The starting design was a 63-residue minibinder that laid its single strand alongside a strand of the target, an acyl-CoA thioesterase from an Actinomycetota bacterium, and rested its helices on the adjoining surface.

Target sequence: MVVVPVYRRFSDLDPLGHVNNVVYHDYLQEARVVQMNDIGSIVNAEFAQIVVKQEIHHIKPLSYSREPIMIEVSLTSLTRATYTLAYRVFDETGELVAEATSQLAVVDPSSGRPIRIPEVIAERLKGPA

Starting binder sequence: GPPPPSSKEYYVSPESFRAQLVAFREANGLEHLIPRITMKRAEKMAAYFNNGGDEDEDFDDDQ

A model of the two together, with the target as the first chain:
Amino acid sequence: MVVVPVYRRFSDLDPLGHVNNVVYHDYLQEARVVQMNDIGSIVNAEFAQIVVKQEIHHIKPLSYSREPIMIEVSLTSLTRATYTLAYRVFDETGELVAEATSQLAVVDPSSGRPIRIPEVIAERLKGPA
Amino acid sequence: GPPPPSSKEYYVSPESFRAQLVAFREANGLEHLIPRITMKRAEKMAAYFNNGGDEDEDFDDDQ
């Protein structure tokens, strides 16, 4: 499990002062980028990652704050060429505002074909508990 | 009490599959890779992943 701070922008808000639901996809992406940067020296241009499925369960509206939200990211399944991440999104007071999952496919950037996830990447995705 | 939960489920379309791959190539200086990703290839790959083709089976791609 990795915990990633993500900062809201004022432009993320809808006219009611809540973070627009579509923006949550950007927050999840930011959390994945931070997670993957820790293995950036072994993740290179040979391994593209495509979001093939994503589900977001909105629990509580999220308002603007200069304090970051906290996103817990954990691996829930791993196949030969796909993996699934689970997310728990907490506001600045520590309250759960959303839960989500993403399934990602690892593909050859030249052909789009699935490729076997390298063991070193698989171990990094499992991470410390 | 809190408002009822809501959720939204997203499955990759062929257009999104291709767009994500093109964006990856651009971000990594790979925009000149050959062969180019066609929409026919993207349709095949989106269908493959949406039907769980990689779960417990080896991928066999001869195309």

Binder residues S6, K8, Y10 and V12 formed backbone hydrogen bonds with target H58, I56, Q54 and V52, respectively. The binder's first helix covered target I50 and P109, while F49, in its third helix, sat against target V52, T82, A105, V107 and P114.

All structures and binding effects described here were computed, not measured. Each candidate was made from, and compared with, the best design so far, called the reference.

## Candidate 1: Y11V+Q20R

Y11V+Q20R was predicted to destabilize the complex. In the reference, Y11 of the binder strand lay against target K53, and Q20 of the first helix touched target I50 and V51 while hydrogen bonding to the V51 backbone. The candidate could not be placed reliably, so its contacts were unknown. Valine offers less surface than tyrosine, and arginine may have been too long for the glutamine site, but either replacement could have been responsible. Neither was kept.

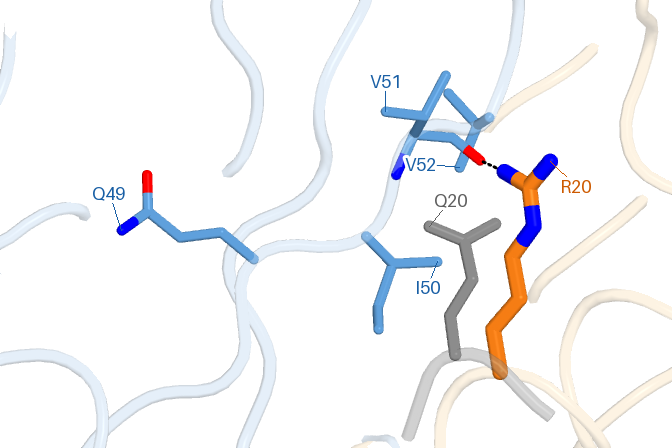
Q20R is shown with the old side chain in gray, the new one in orange, and target Q49, I50, V51 and V52 in blue. The close-ups each come from a single predicted structure, whose polar contacts are dashed; the text follows the consensus of the predictions, so the two can differ.

## Candidate 2: P5V+M45K

A large destabilization was predicted for P5V+M45K, and it was discarded. Binder P5, in the loop before the strand, had only grazed target H58, whereas M45 of the third helix had rested on target G112. No dependable binding arrangement emerged. Lysine may have put a charge where a nonpolar side chain fitted better, or losing proline may have loosened the approach to the strand.

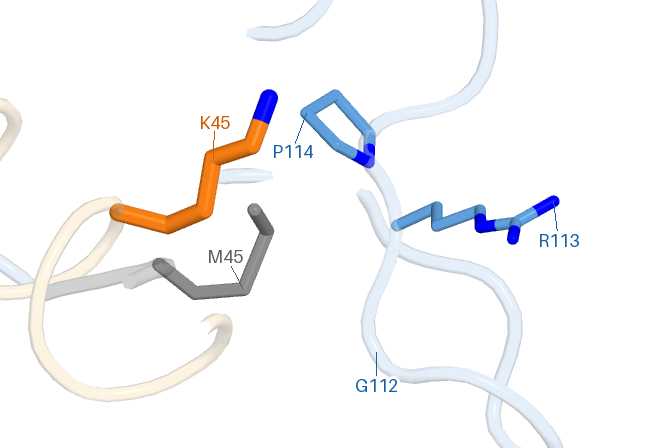
M45K is shown near target G112, R113 and P114, with the candidate superimposed on the reference pose.

## Candidate 3: R25F+L33I

The pair R25F+L33I was predicted to destabilize the complex, leaving the reference unchanged. R25, in the binder's first helix, had hydrogen bonded to the backbone of target P109 and S110, and L33 of the second helix had leaned on the same residues. Phenylalanine cannot make those side-chain bonds, and isoleucine branches closer to the backbone than leucine. With the candidate's position uncertain, both remained only possible causes.

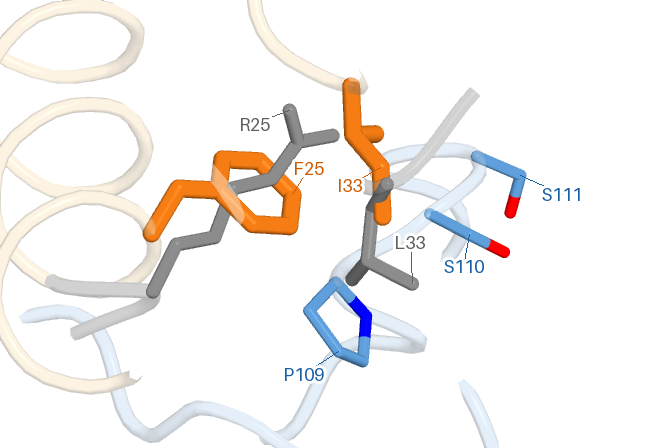
R25F and L33I are shown with target P109, S110 and S111.

## Candidate 4: K8E+Q20I

With K8E+Q20I, the predicted stability of the complex fell sharply, and the pair was dropped. Binder K8 had paired with target I56 through its backbone, which glutamate could in principle also do. Isoleucine, however, could not reproduce the bond from binder Q20 to target V51. That loss was a plausible cause, although the charge reversal was not tested alone and the candidate had no trustworthy pose.

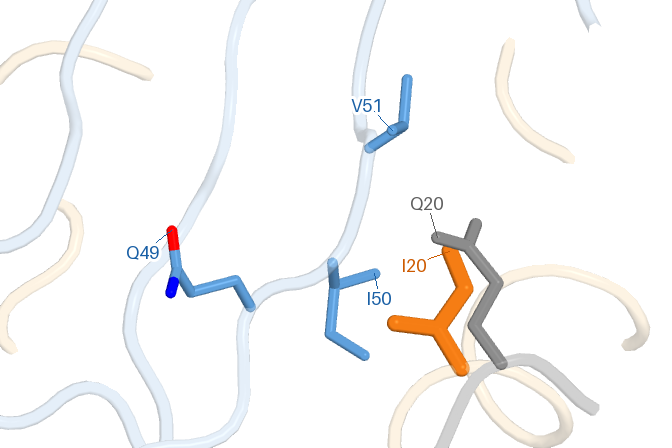
Q20I is shown near target Q49, I50 and V51, with the candidate overlaid on the reference pose.

## Candidate 5: K8Q

K8Q was predicted to stabilize the complex. The new glutamine preserved the strand's backbone pairing with target I56, added hydrogen bonds to target H25 and H58, and settled against target N21, bonding to its backbone. Binder S6 also gained a hydrogen bond to target N21. A neutral amide can both donate and accept hydrogen bonds, which probably suited this polar patch better than lysine did. This candidate became the reference.

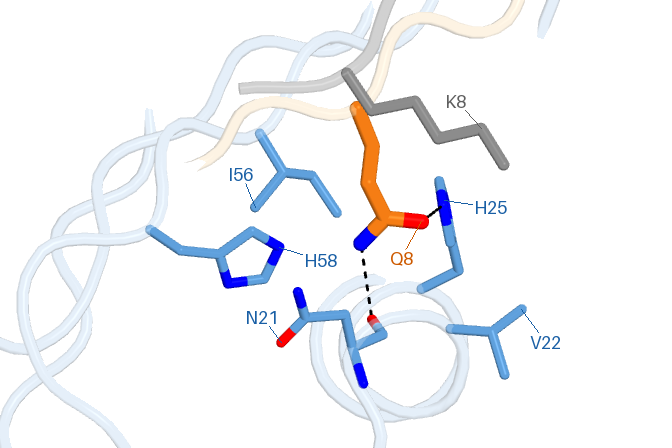
K8Q is shown with target N21, V22, H25, I56 and H58.

## Candidate 6: S6P

S6P left the predicted stability essentially unchanged and was not adopted. At the start of the binder strand, proline gave up serine's hydrogen bond to target N21, but retained the backbone bond with target H58 and brought its ring against that residue. The added packing may have offset the lost polar contact.

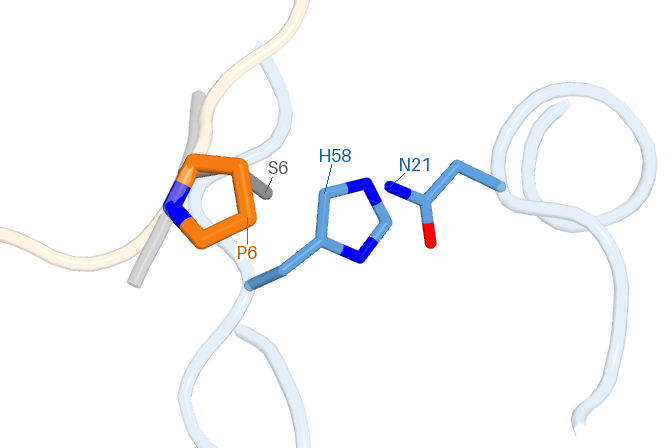
S6P is shown beside target N21 and H58.

## Candidate 7: S6Y+E57D

Together, S6Y+E57D were predicted to stabilize the complex. Tyrosine kept serine's bonds to target N21 and H58 and added packing against H58. In a binder loop, D57 made a backbone hydrogen bond to target R80, where E57 had lacked a steady partner. Binder P4 also came to lie on target H58, I59 and K60, although binder Q8 lost its contacts with target N21 and H25. Broader packing at the start of the strand may have outweighed those losses, but neither replacement could be credited alone. Both were carried forward.

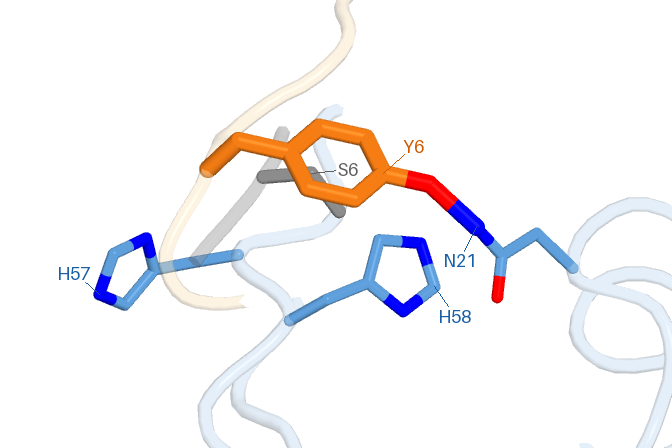
S6Y is shown with target N21, H57 and H58.

## Candidate 8: Y10L+P35D

Y10L+P35D was predicted to destabilize the complex severely and was set aside. Y10, within the binder strand, had spread across target V51, K53 and Q54, while P35 of the second helix had only brushed target S110. The candidate found no convincing position on the target. Leucine may have been a poor substitute for the broad aromatic ring, though aspartate could also have disturbed the binder's own structure.

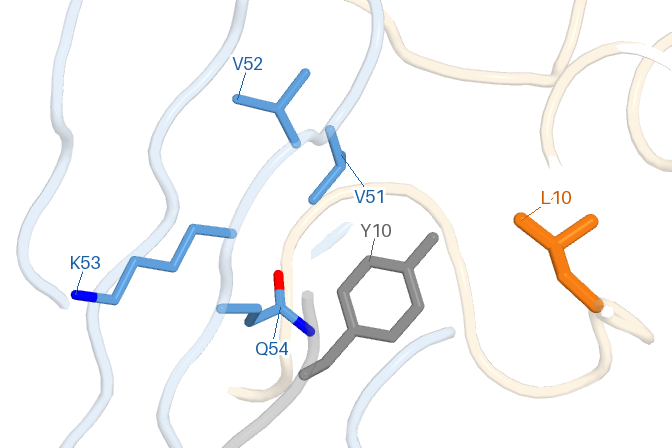
Y10L is shown near target V51, V52, K53 and Q54, with the candidate superimposed on the reference pose.

## Candidate 9: V12A+Q20T

For V12A+Q20T, the prediction was a much less stable complex, so the reference stood. Binder V12, just past the strand, had contacted target V52 as well as pairing with its backbone. The new contacts could not be established, but alanine offers less nonpolar surface, and threonine may have been too short to reach target V51. Every replacement of binder Q20 had accompanied a predicted loss, suggesting a need for glutamine, although each came with a second change.

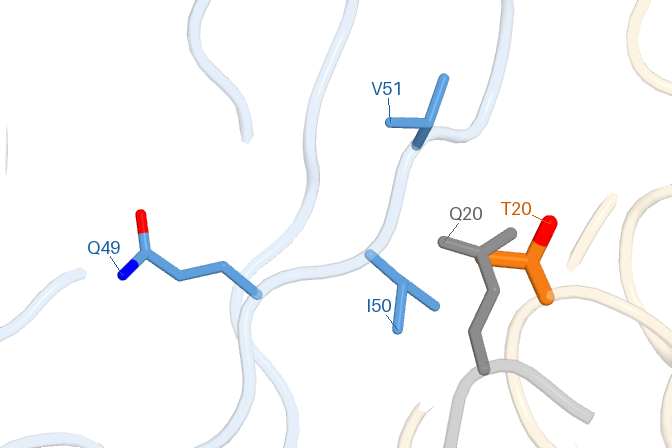
Q20T is shown with target Q49, I50 and V51.

## Candidate 10: Y48F

The single replacement Y48F was predicted to destabilize the complex. Either ring, projecting from the binder's third helix, lay against target P114, so the local contact did not explain the result. Elsewhere, packing shifted around target P109 and P114, binder F24 left target N44, and binder D61 lost its salt bridge with target R113. The hydroxyl may have helped organize the binder, and tyrosine was retained.

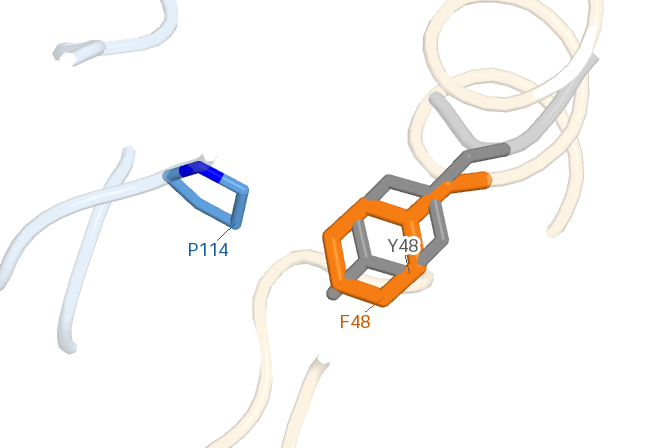
Y48F is shown beside target P114.

## Candidate 11: V12F+F49V

V12F+F49V brought a large predicted destabilization and was rejected. Binder F12 maintained valine's contacts with target V52. Binder V49 also reached V52, but no longer touched target A105, V107 or P114. Uncovering this hydrophobic patch seemed the likelier cause, although a cost from the bulkier residue at position 12 could not be excluded.

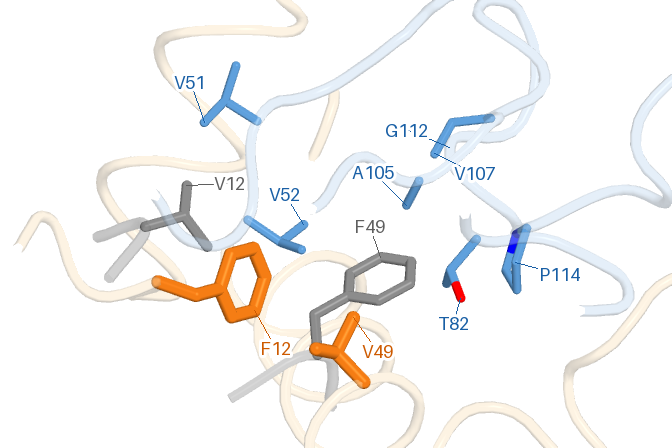
F49V and V12F are shown with target V51, V52, T82, A105, V107, G112 and P114.

## Candidate 12: R25L+R36K

A more stable complex was predicted for R25L+R36K. By this stage binder R25 no longer held its original hydrogen bonds, and neither arginine had a steady target contact. L25 settled against target P109, while K36, in the second helix, only skimmed target S110. Binder L21 shifted from target I50 to P109, and binder L33 gained contact with target S110. Leucine plausibly suited the nonpolar proline ring, though its contribution was not isolated. Both replacements entered the reference.

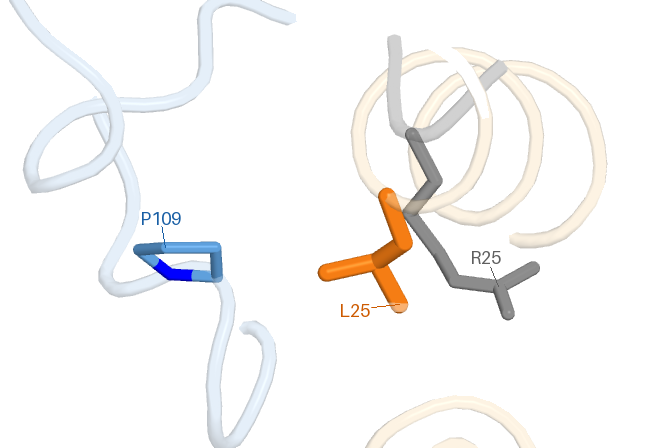
R25L is shown beside target P109.

## Candidate 13: L21I+F49T

L21I+F49T was predicted to destabilize the complex greatly and was not kept. Binder residue 21 exchanged target P109 for I50 and V107. The small, polar T49 held on to target V52 but lost T82, A105, V107 and P114, and binder Y48 also parted from target P114. The resemblance to F49V supported the inference that this patch needed a large hydrophobic side chain, though neither replacement of F49 was tested alone.

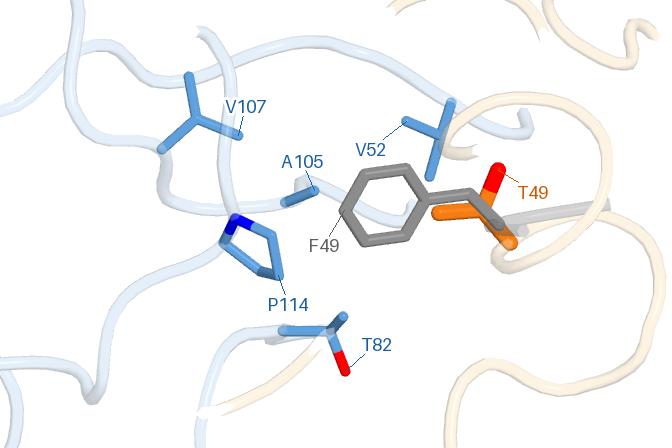
F49T is shown with target V52, T82, A105, V107 and P114.

## Candidate 14: Y10F+L21Y

Predicted stability dropped steeply with Y10F+L21Y, and the reference was retained. Binder F10 preserved tyrosine's contacts with target V51, K53 and Q54. Where binder L21 had touched target P109, Y21 also reached V107 and G112 and hydrogen bonded to the backbone of D108, P109 and G112. However, its helix neighbors F17, F24 and L25 lost contact with target G112, A45 and P109, respectively. The larger ring may have gained its contacts by displacing the rest of the helix, although the missing hydroxyl at position 10 could also have mattered.

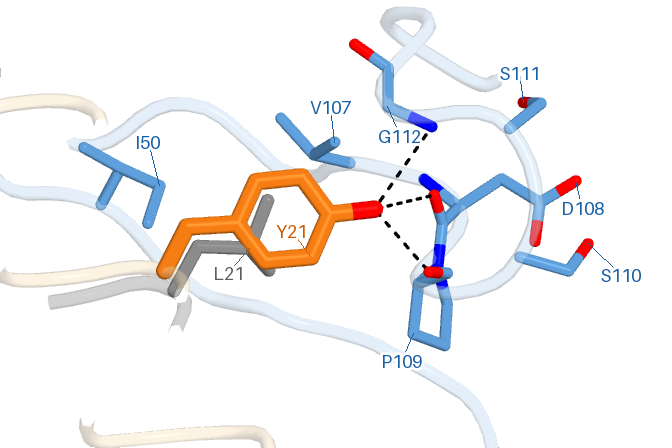
L21Y is shown with target I50 and the stretch from V107 to G112.

## Candidate 15: L30M

L30M made no appreciable difference to predicted stability. In the binder's second helix, leucine had made only glancing contact with target A45, whereas methionine reached target P109. Binder L21, F24 and L25 already surrounded that proline, so further packing may have had little to add. Leucine stayed.

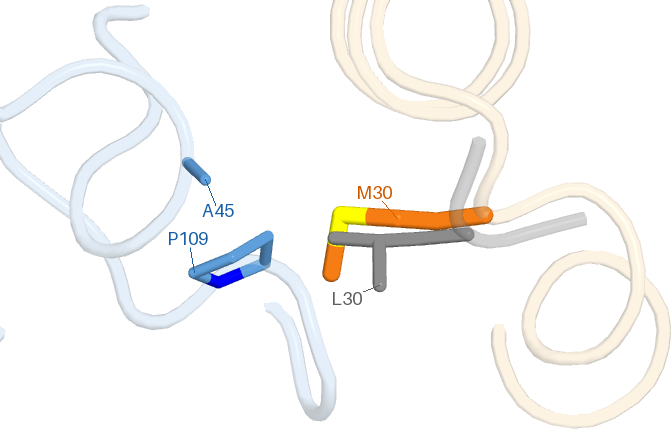
L30M is shown with target A45 and P109.

## Candidate 16: Y6F+D61Y

Y6F+D61Y was predicted to leave the complex about as stable as before and was not adopted. Binder F6 kept the contacts with target H58 and touched target N21 instead of hydrogen bonding to it. In the binder's tail, Y61 lost aspartate's salt bridge with target R113 and found no steady partner. Neither polar interaction appeared essential, although opposing effects could have canceled.

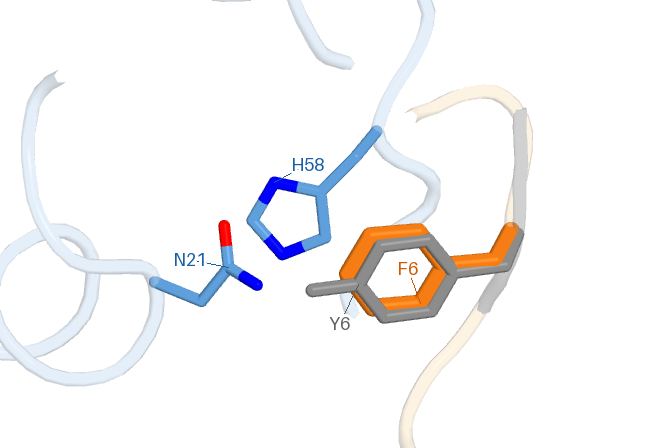
Y6F is shown beside target N21 and H58.

## The resulting design

The best design was candidate 12, which carried S6Y+K8Q+R25L+R36K+E57D. It was predicted to form a far more stable complex than the starting design, and its interface was modeled with confidence.

Final binder sequence: GPPPPYSQEYYVSPESFRAQLVAFLEANGLEHLIPKITMKRAEKMAAYFNNGGDEDDDFDDDQ

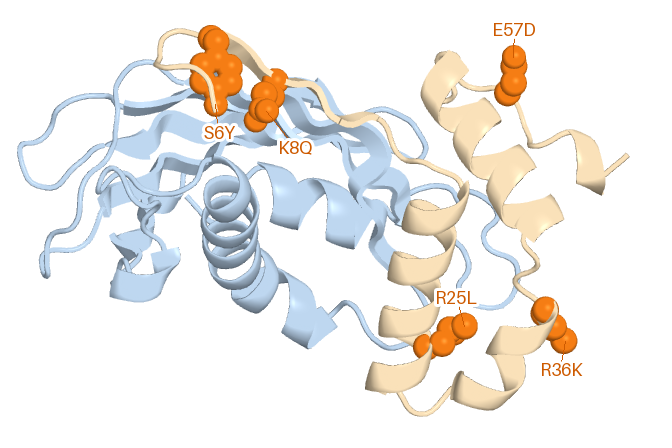
The whole final complex is shown with the target in pale blue, the binder in pale orange, and side chains that differ from the start as orange spheres.

## What the predictions favored

The predictions favored a binder strand paired with the target backbone from V52 to H58. Along it, glutamine was preferred to lysine at binder position 8, even though its new side-chain contacts did not persist. Position 6 accommodated a ring against target H58, and the best design retained Y10 and V12 over target V51 to Q54.

In the binder helices, the favored arrangement had Q20 bonding to the target V51 backbone, L21, F24 and L25 around target P109, M45 against target G112, and Y48 beside target P114. The large hydrophobic ring of binder F49 covered the patch that included target V52, A105, V107 and P114.

The predictions argued directly against removing the hydroxyl of binder Y48. With the weaker evidence of paired replacements, they also argued against shrinking binder F49, Y10 or V12, replacing Q20, charging position 45, or placing aromatic rings at positions 21 and 25.